The starting design is a nanobody (VHH) of 121 residues, modelled against an XRE family transcriptional regulator from Chloroflexota.

Target sequence: MNSHLRILIAQKELRERRRLSVRVIAEESGASRSAIERLMNNTIREVPLDDLARLCVWLDCQPGDILRLEPLPEEPAR

Starting nanobody: EVQLVESGGGVVQPGGSLRLSCAASGFTFSYLKMYWYRQAAGIERELIASINTYGLIYYVDSVKGRFTISRDNSENTMYLQMNSLRAEDTGLYYCAAQDTRVSLLEAEQYWGQGTLVTVSS

Modelled complex:
Amino acid sequence: MNSHLRILIAQKELRERRRLSVRVIAEESGASRSAIERLMNNTIREVPLDDLARLCVWLDCQPGDILRLEPLPEEPAR
Amino acid sequence: EVQLVESGGGVVQPGGSLRLSCAASGFTFSYLKMYWYRQAAGIERELIASINTYGLIYYVDSVKGRFTISRDNSENTMYLQMNSLRAEDTGLYYCAAQDTRVSLLEAEQYWGQGTLVTVSS
């Protein structure tokens, strides 16, 4: 399972013409910084449902928009 | 199928007010995230306000405190109350909508034709 949070954040930055740091994401969404960082880096094996819900409300999306079972396109390691 | 129709644009003096409306049809309005964009001549279209299906609101800094976005789901209409208008607010104002039932990675925005706002003395 892979996280698309980074892609969704990039789309929101483009629409709103502003940068969304982890601090700003946490402040506006109410999700924990740790969950946000792990979802951004695709290193999470579990996520608190409350954090996921807060991100979904703030992004106006569904959990399946963030968490995907399909393989991601090839991405550089980081 | 989705149709967005803006209205309420016009000519107004600096310091004046206008109220824009965006009527939506062809969708269940309560599933639409709604946006206002504006475009001044020779400039890219910019997002100025949005309101999502939960009522969360965003404003760009240049309109905070002067503009108010709202929605009335029973009327399938979004509004933009514009107060304390300035010459720099002149431009075409576009309503846009996104169906939140479609995956964000695949979602497209639907656009109205725009309504012209001119602020001049």

Residues are numbered sequentially along each chain, without an antibody numbering scheme. The nanobody's CDR2 loop lies against target V57, W58 and D60, and K33 of CDR1 sits between target K12 and D60. CDR3 reaches target R15 and D60 and lays its leucines against target I7, L8 and C61, while the framework meets target E16 and R17. Everything said here about contacts and binding comes from computed structures, with nothing measured. Each step makes a substitution in the parent sequence, meaning the best design so far.

## Step 1: K33Y

K33Y, in CDR1, gives a large predicted gain. The original lysine rests against target D60 but also places its positive charge near target K12. Tyrosine keeps the D60 contact and forms a hydrogen bond with K12, so a likely repulsion becomes an attraction. Binder T53 and Y54 also add contacts with target D60, and binder L105 reaches target L8. Y33 becomes part of the parent sequence.

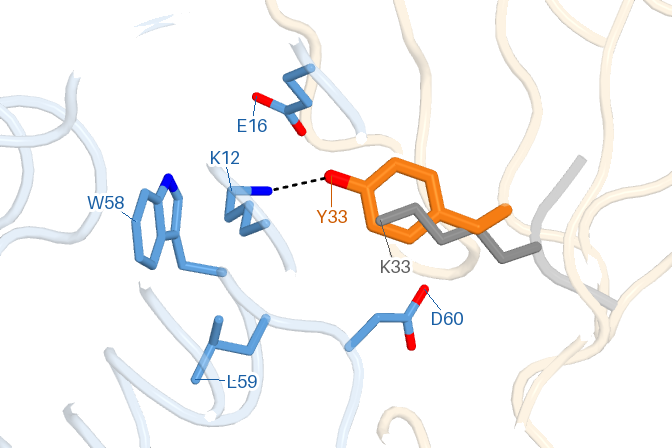
K33Y is shown with the old side chain in gray, the new one in orange, and target K12, E16, W58, L59 and D60 in blue. Dashes in these pictures mark polar contacts in a single prediction; a bond that most other predictions lack is treated as absent in the text.

## Step 2: Y58K

With Y58K in CDR2, the design ranks far lower than the parent sequence. The tyrosine lies against target R18, a suitable partner for an aromatic ring. Lysine makes a salt bridge with target E28, but brings a positive charge close to R18. Losing the ring and adding that repulsion probably cost more than the salt bridge returns, and Y58 stays.

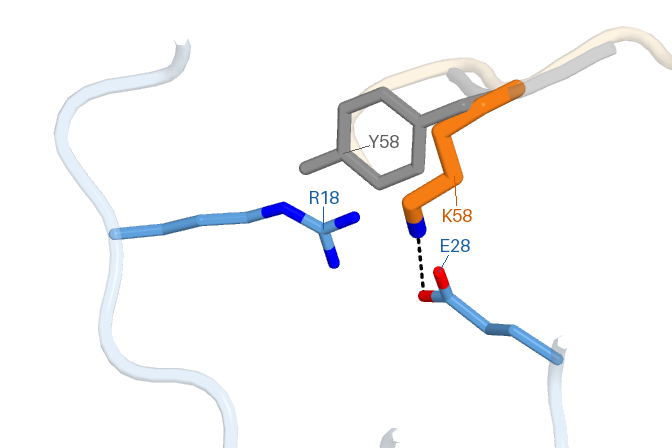
Y58K is shown beside target R18 and E28.

## Step 3: L105P

The CDR3 substitution L105P is predicted to improve binding. Leucine touches target I7 and L8. Proline gives up I7, keeps L8 and gains a backbone hydrogen bond with target Q11, while neighbouring binder L104 now reaches target D65. Because proline restricts the backbone, it may hold the loop in a shape that fits this helix. P105 is carried forward.

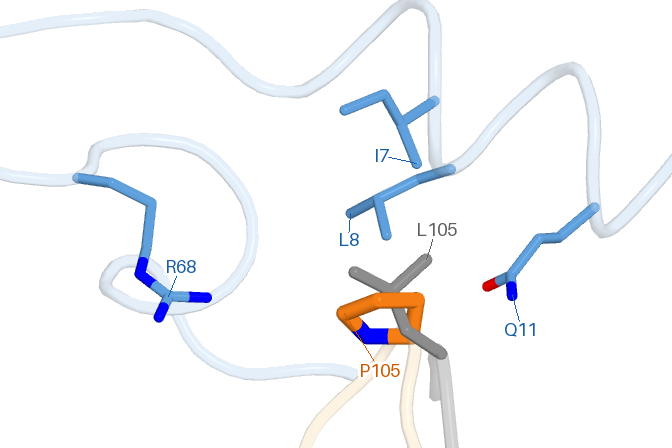
L105P is shown with target I7, L8, Q11 and R68.

## Step 4: T53K

T53K, in CDR2, brings a large predicted loss. Threonine fits closely against target D60 and hydrogen bonds to it through both side chain and backbone. The lysine variant cannot be placed reliably on the target, so its contacts are unknown. A positive charge beside an aspartate looks attractive, but a long, flexible side chain probably cannot reproduce the short-range geometry of the hydroxyl. The parent sequence keeps T53.

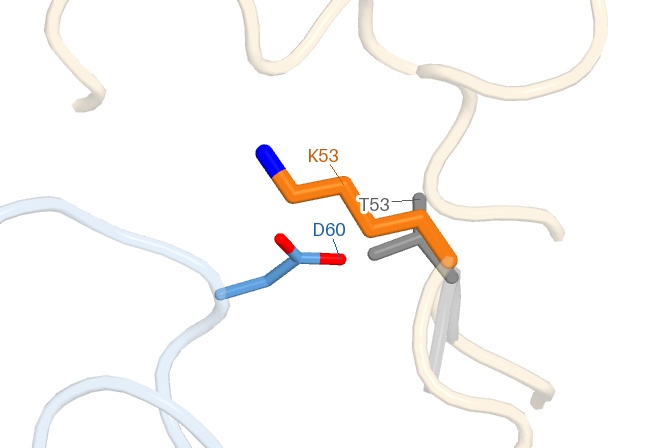
T53K is shown next to target D60.

## Step 5: N52K

The predicted effect of N52K, also in CDR2, is strongly negative. Asparagine hydrogen bonds to the backbone of target V57 and sits against target D60. With lysine, no dependable bound arrangement emerges. A bond to the target's backbone needs a partner at just the right distance, and the nearby negative charge apparently does not make up for lysine's different length and shape.

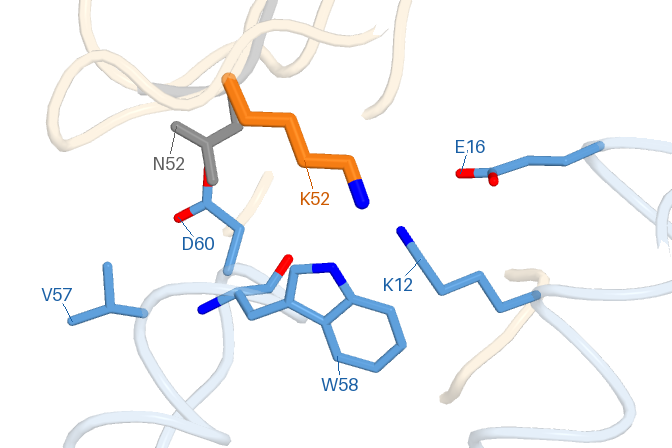
N52K is laid onto the parent's pose, near target K12, E16, V57, W58 and D60.

## Step 6: N52Y

N52Y underperforms the parent sequence in silico by a wide margin. The position of the nanobody becomes uncertain, leaving no new contacts to interpret. Tyrosine can donate a hydrogen bond, as asparagine does to target V57, but its hydroxyl lies at the far end of a bulky ring that may not fit here. N52 is retained.

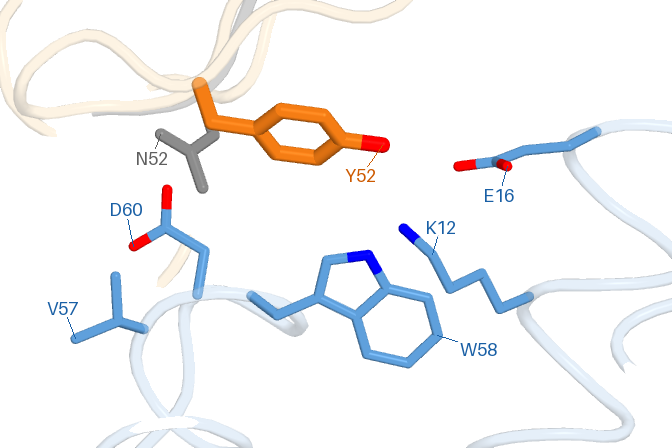
N52Y is overlaid on the parent's pose, with target K12, E16, V57, W58 and D60.

## Step 7: Y33M

Back in CDR1, Y33M is predicted to impair binding severely. Where tyrosine hydrogen bonds to target K12 and leans on D60, methionine only grazes target K12, E16 and D60. CDR3 loosens too: binder L104 loses target C61 and D65, and binder P105 loses target L8. Since methionine is also uncharged, the benefit of tyrosine seems to go beyond removing lysine's charge, and probably involves its ring and hydroxyl. Y33 stays.

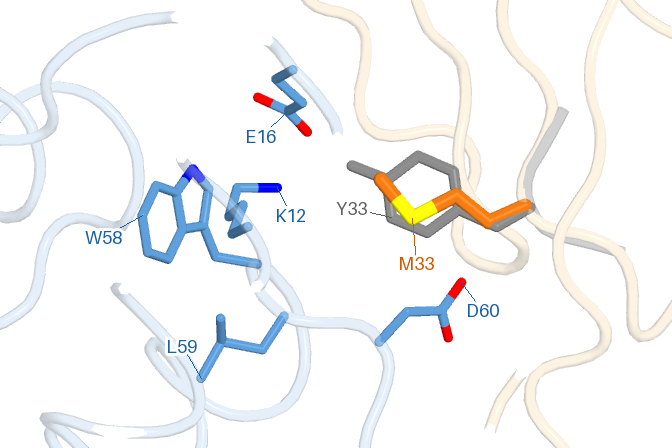
Y33M is shown among target K12, E16, W58, L59 and D60.

## Step 8: S103K

S103K, in CDR3, leaves the ranking essentially unchanged. Serine has little contact with target D65, whereas lysine lies against it and forms a salt bridge. However, binder L104 loses its contacts with target L8, C61 and D65. The new charge pair and the lost packing may cancel, and the substitution is not adopted.

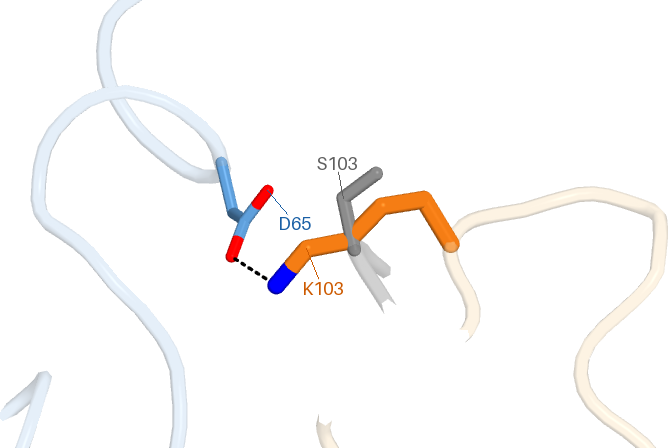
S103K is shown with target D65.

## Step 9: T100R

A predicted loss follows from T100R in CDR3. Threonine rests against target D60. Arginine keeps that contact and adds hydrogen bonds to the backbone of target L59 and D60, but comes close to the positive charge of target R15. Binder P105 also loses its hold on target L8 and Q11. That disturbance further along the loop, perhaps together with the repulsion, appears to outweigh the new bonds, so T100 remains.

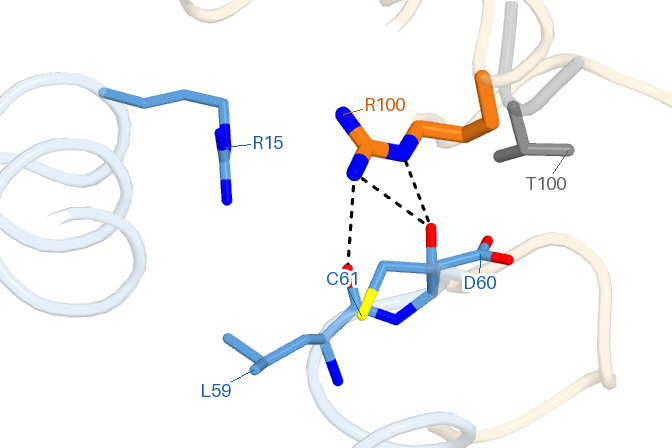
T100R is shown with target R15, L59, D60 and C61.

## Step 10: N52L

N52L ranks far below the parent sequence. This CDR2 variant yields no trustworthy model of the complex. Leucine is close to asparagine in size, but its side chain cannot hydrogen bond to the backbone of target V57. This suggests that the position needs polarity as well as a compact shape, and the asparagine is kept.

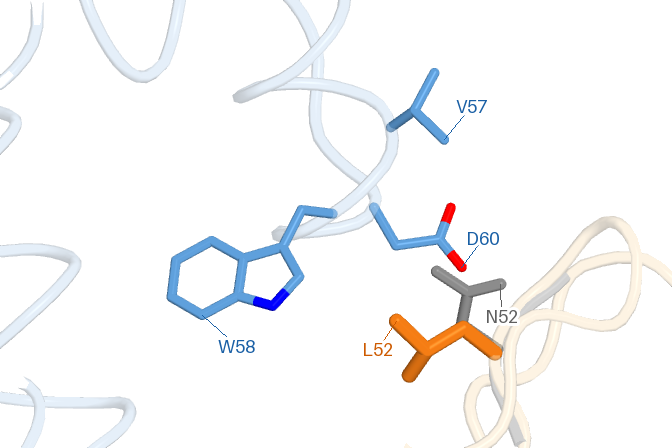
N52L is placed on the parent's pose beside target V57, W58 and D60.

## Step 11: Q98R

Q98R, in CDR3, outperforms the parent sequence in silico. Glutamine hydrogen bonds to target R15. Arginine instead bonds to the backbone of target L59 and D60, although its charge lies near R15, and binder A107 gains a backbone hydrogen bond with R15.

Arginine at binder position 100 reaches the same target residues and faces the same like charge, but from position 98 it leaves the P105 contacts intact. This difference, along with the A107 bond, plausibly explains the opposite outcomes. R98 joins the parent sequence.

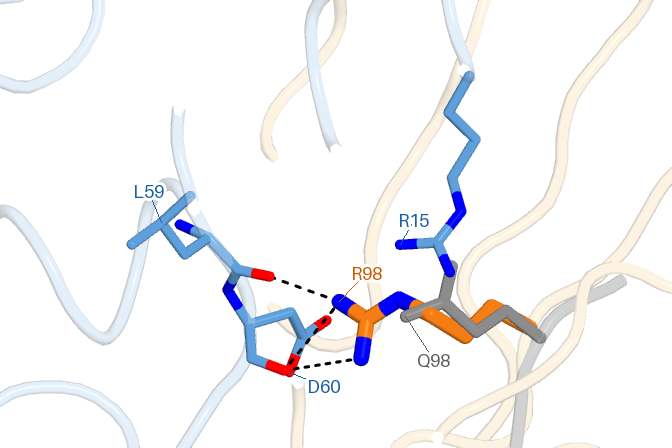
Q98R is shown with target R15, L59 and D60.

## Step 12: L104D

For L104D in CDR3, the predicted effect is negative. Leucine nestles against target L8, C61 and D65, while aspartate finds no lasting contact. A short, charged side chain is probably a poor match for the nonpolar L8 and C61, and D65 may repel it. Although binder R98 now touches target R15, it loses its bond to D60, binder P105 leaves target L8, and the salt bridge from binder E44 to target R17 disappears. L104 stays.

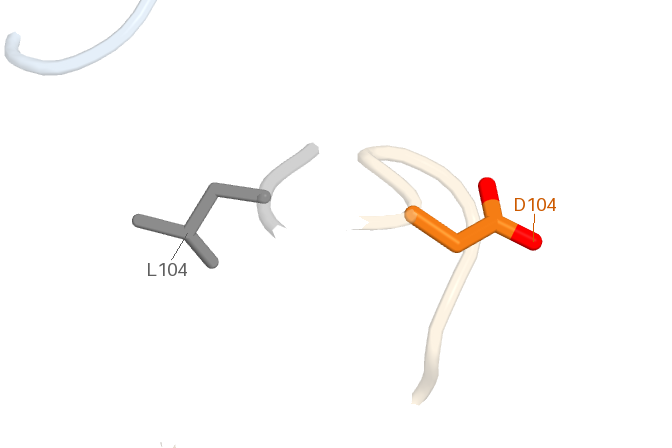
L104D is shown with the old binder laid onto the new pose, without any target residues drawn.

## Step 13: Q109L

The predicted effect of Q109L, late in CDR3, is neutral. Glutamine only brushes target R15, and leucine settles against it more fully. Meanwhile, binder L56 loses its contact with target W58. The exchange seems to be roughly even, and the parent sequence keeps Q109.

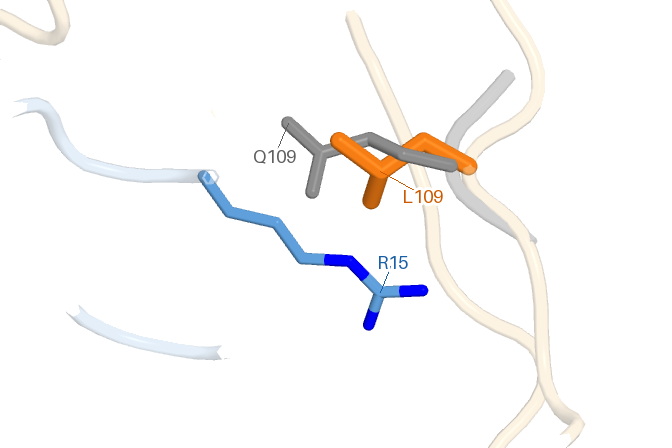
Q109L is shown beside target R15.

## Step 14: N52P

N52P produces a large predicted loss. The variant has no reliably modelled position on the target. Proline lacks the side-chain amide that bonds to target V57, and it may also bend CDR2 away from its fit around target D60. With lysine, tyrosine and leucine faring similarly, the simplest inference is that asparagine's particular hydrogen-bonding geometry matters, and N52 stays.

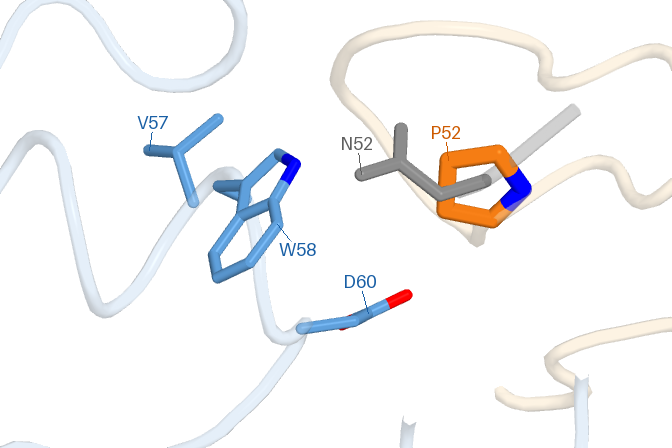
N52P is shown with target V57, W58 and D60.

## Step 15: P105S

P105S, in CDR3, ranks lower than the parent sequence. Proline contacts target L8 and makes a backbone hydrogen bond with target Q11, whereas serine scarcely reaches Q11. New contacts appear between binder Y35 and target R15 and between binder S103 and target D65, but evidently do not compensate. Serine is more polar and flexible, so both proline's nonpolar surface and its stiffness may contribute. P105 is retained.

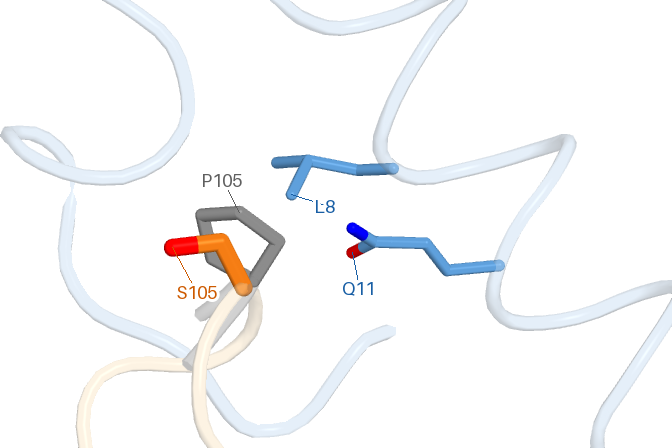
P105S is shown with target L8 and Q11.

## Step 16: S103H

With S103H in CDR3, the design ranks about level with the parent sequence. Histidine lies against target D65 and hydrogen bonds to it, where serine makes only a glancing contact. The contacts do not explain why this brings no predicted gain. S103 is kept.

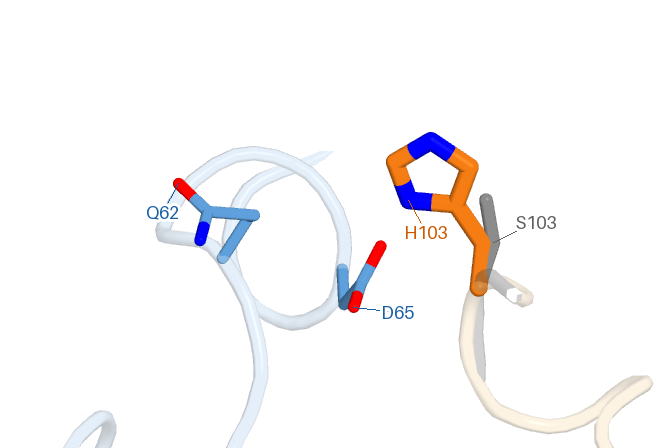
S103H is shown near target Q62 and D65.

## The resulting design

The best design overall carries K33Y, L105P and Q98R. It ranks far higher than the starting nanobody, and its interface is predicted with confidence.

Final sequence: EVQLVESGGGVVQPGGSLRLSCAASGFTFSYLYMYWYRQAAGIERELIASINTYGLIYYVDSVKGRFTISRDNSENTMYLQMNSLRAEDTGLYYCAARDTRVSLPEAEQYWGQGTLVTVSS

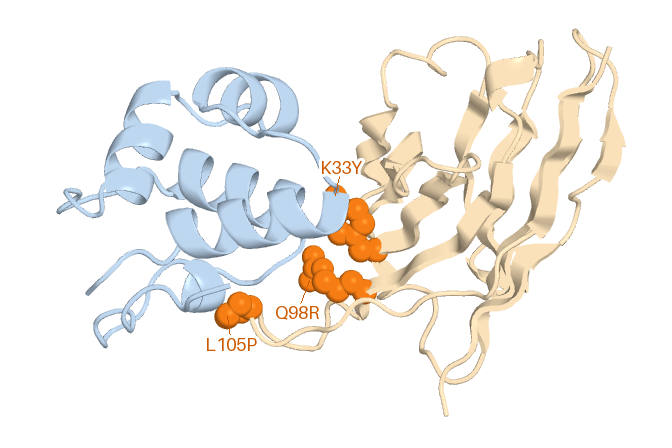
The whole final complex is shown with the target in pale blue, the binder in pale orange, and the side chains from K33Y, Q98R and L105P as orange spheres.

The predictions favor a binder that surrounds target D60 and bonds to the nearby backbone. Binder Y33, N52, T53, Y54 and T100 all touch D60, and R98 bonds to the backbone of target L59 and D60. Among the side chains tried, the preferences are a compact amide at binder position 52, a short hydroxyl-bearing residue at 53, arginine at 98, and tyrosine at 33 to engage target K12.

Around target L8, the predictions favor nonpolar leucine at binder position 104 and proline at 105. Along target residues 15 to 18, binder Y37 and A107 hydrogen bond to R15, L47 touches E16, E44 pairs with R17 and aromatic Y58 meets R18, though of these only Y58 is tested by substitution. Binder positions 103 and 109 tolerate the changes tried without predicted benefit.

The predictions argue against replacing binder N52, putting lysine at 33, 53 or 58, or making 104 acidic. They also discourage adding a salt bridge or hydrogen bond at the expense of existing packing, as lysine at 58 and arginine at 100 do. A nearby like charge can be acceptable, as with R98, when the side chain makes useful bonds and the rest of the interface stays in place.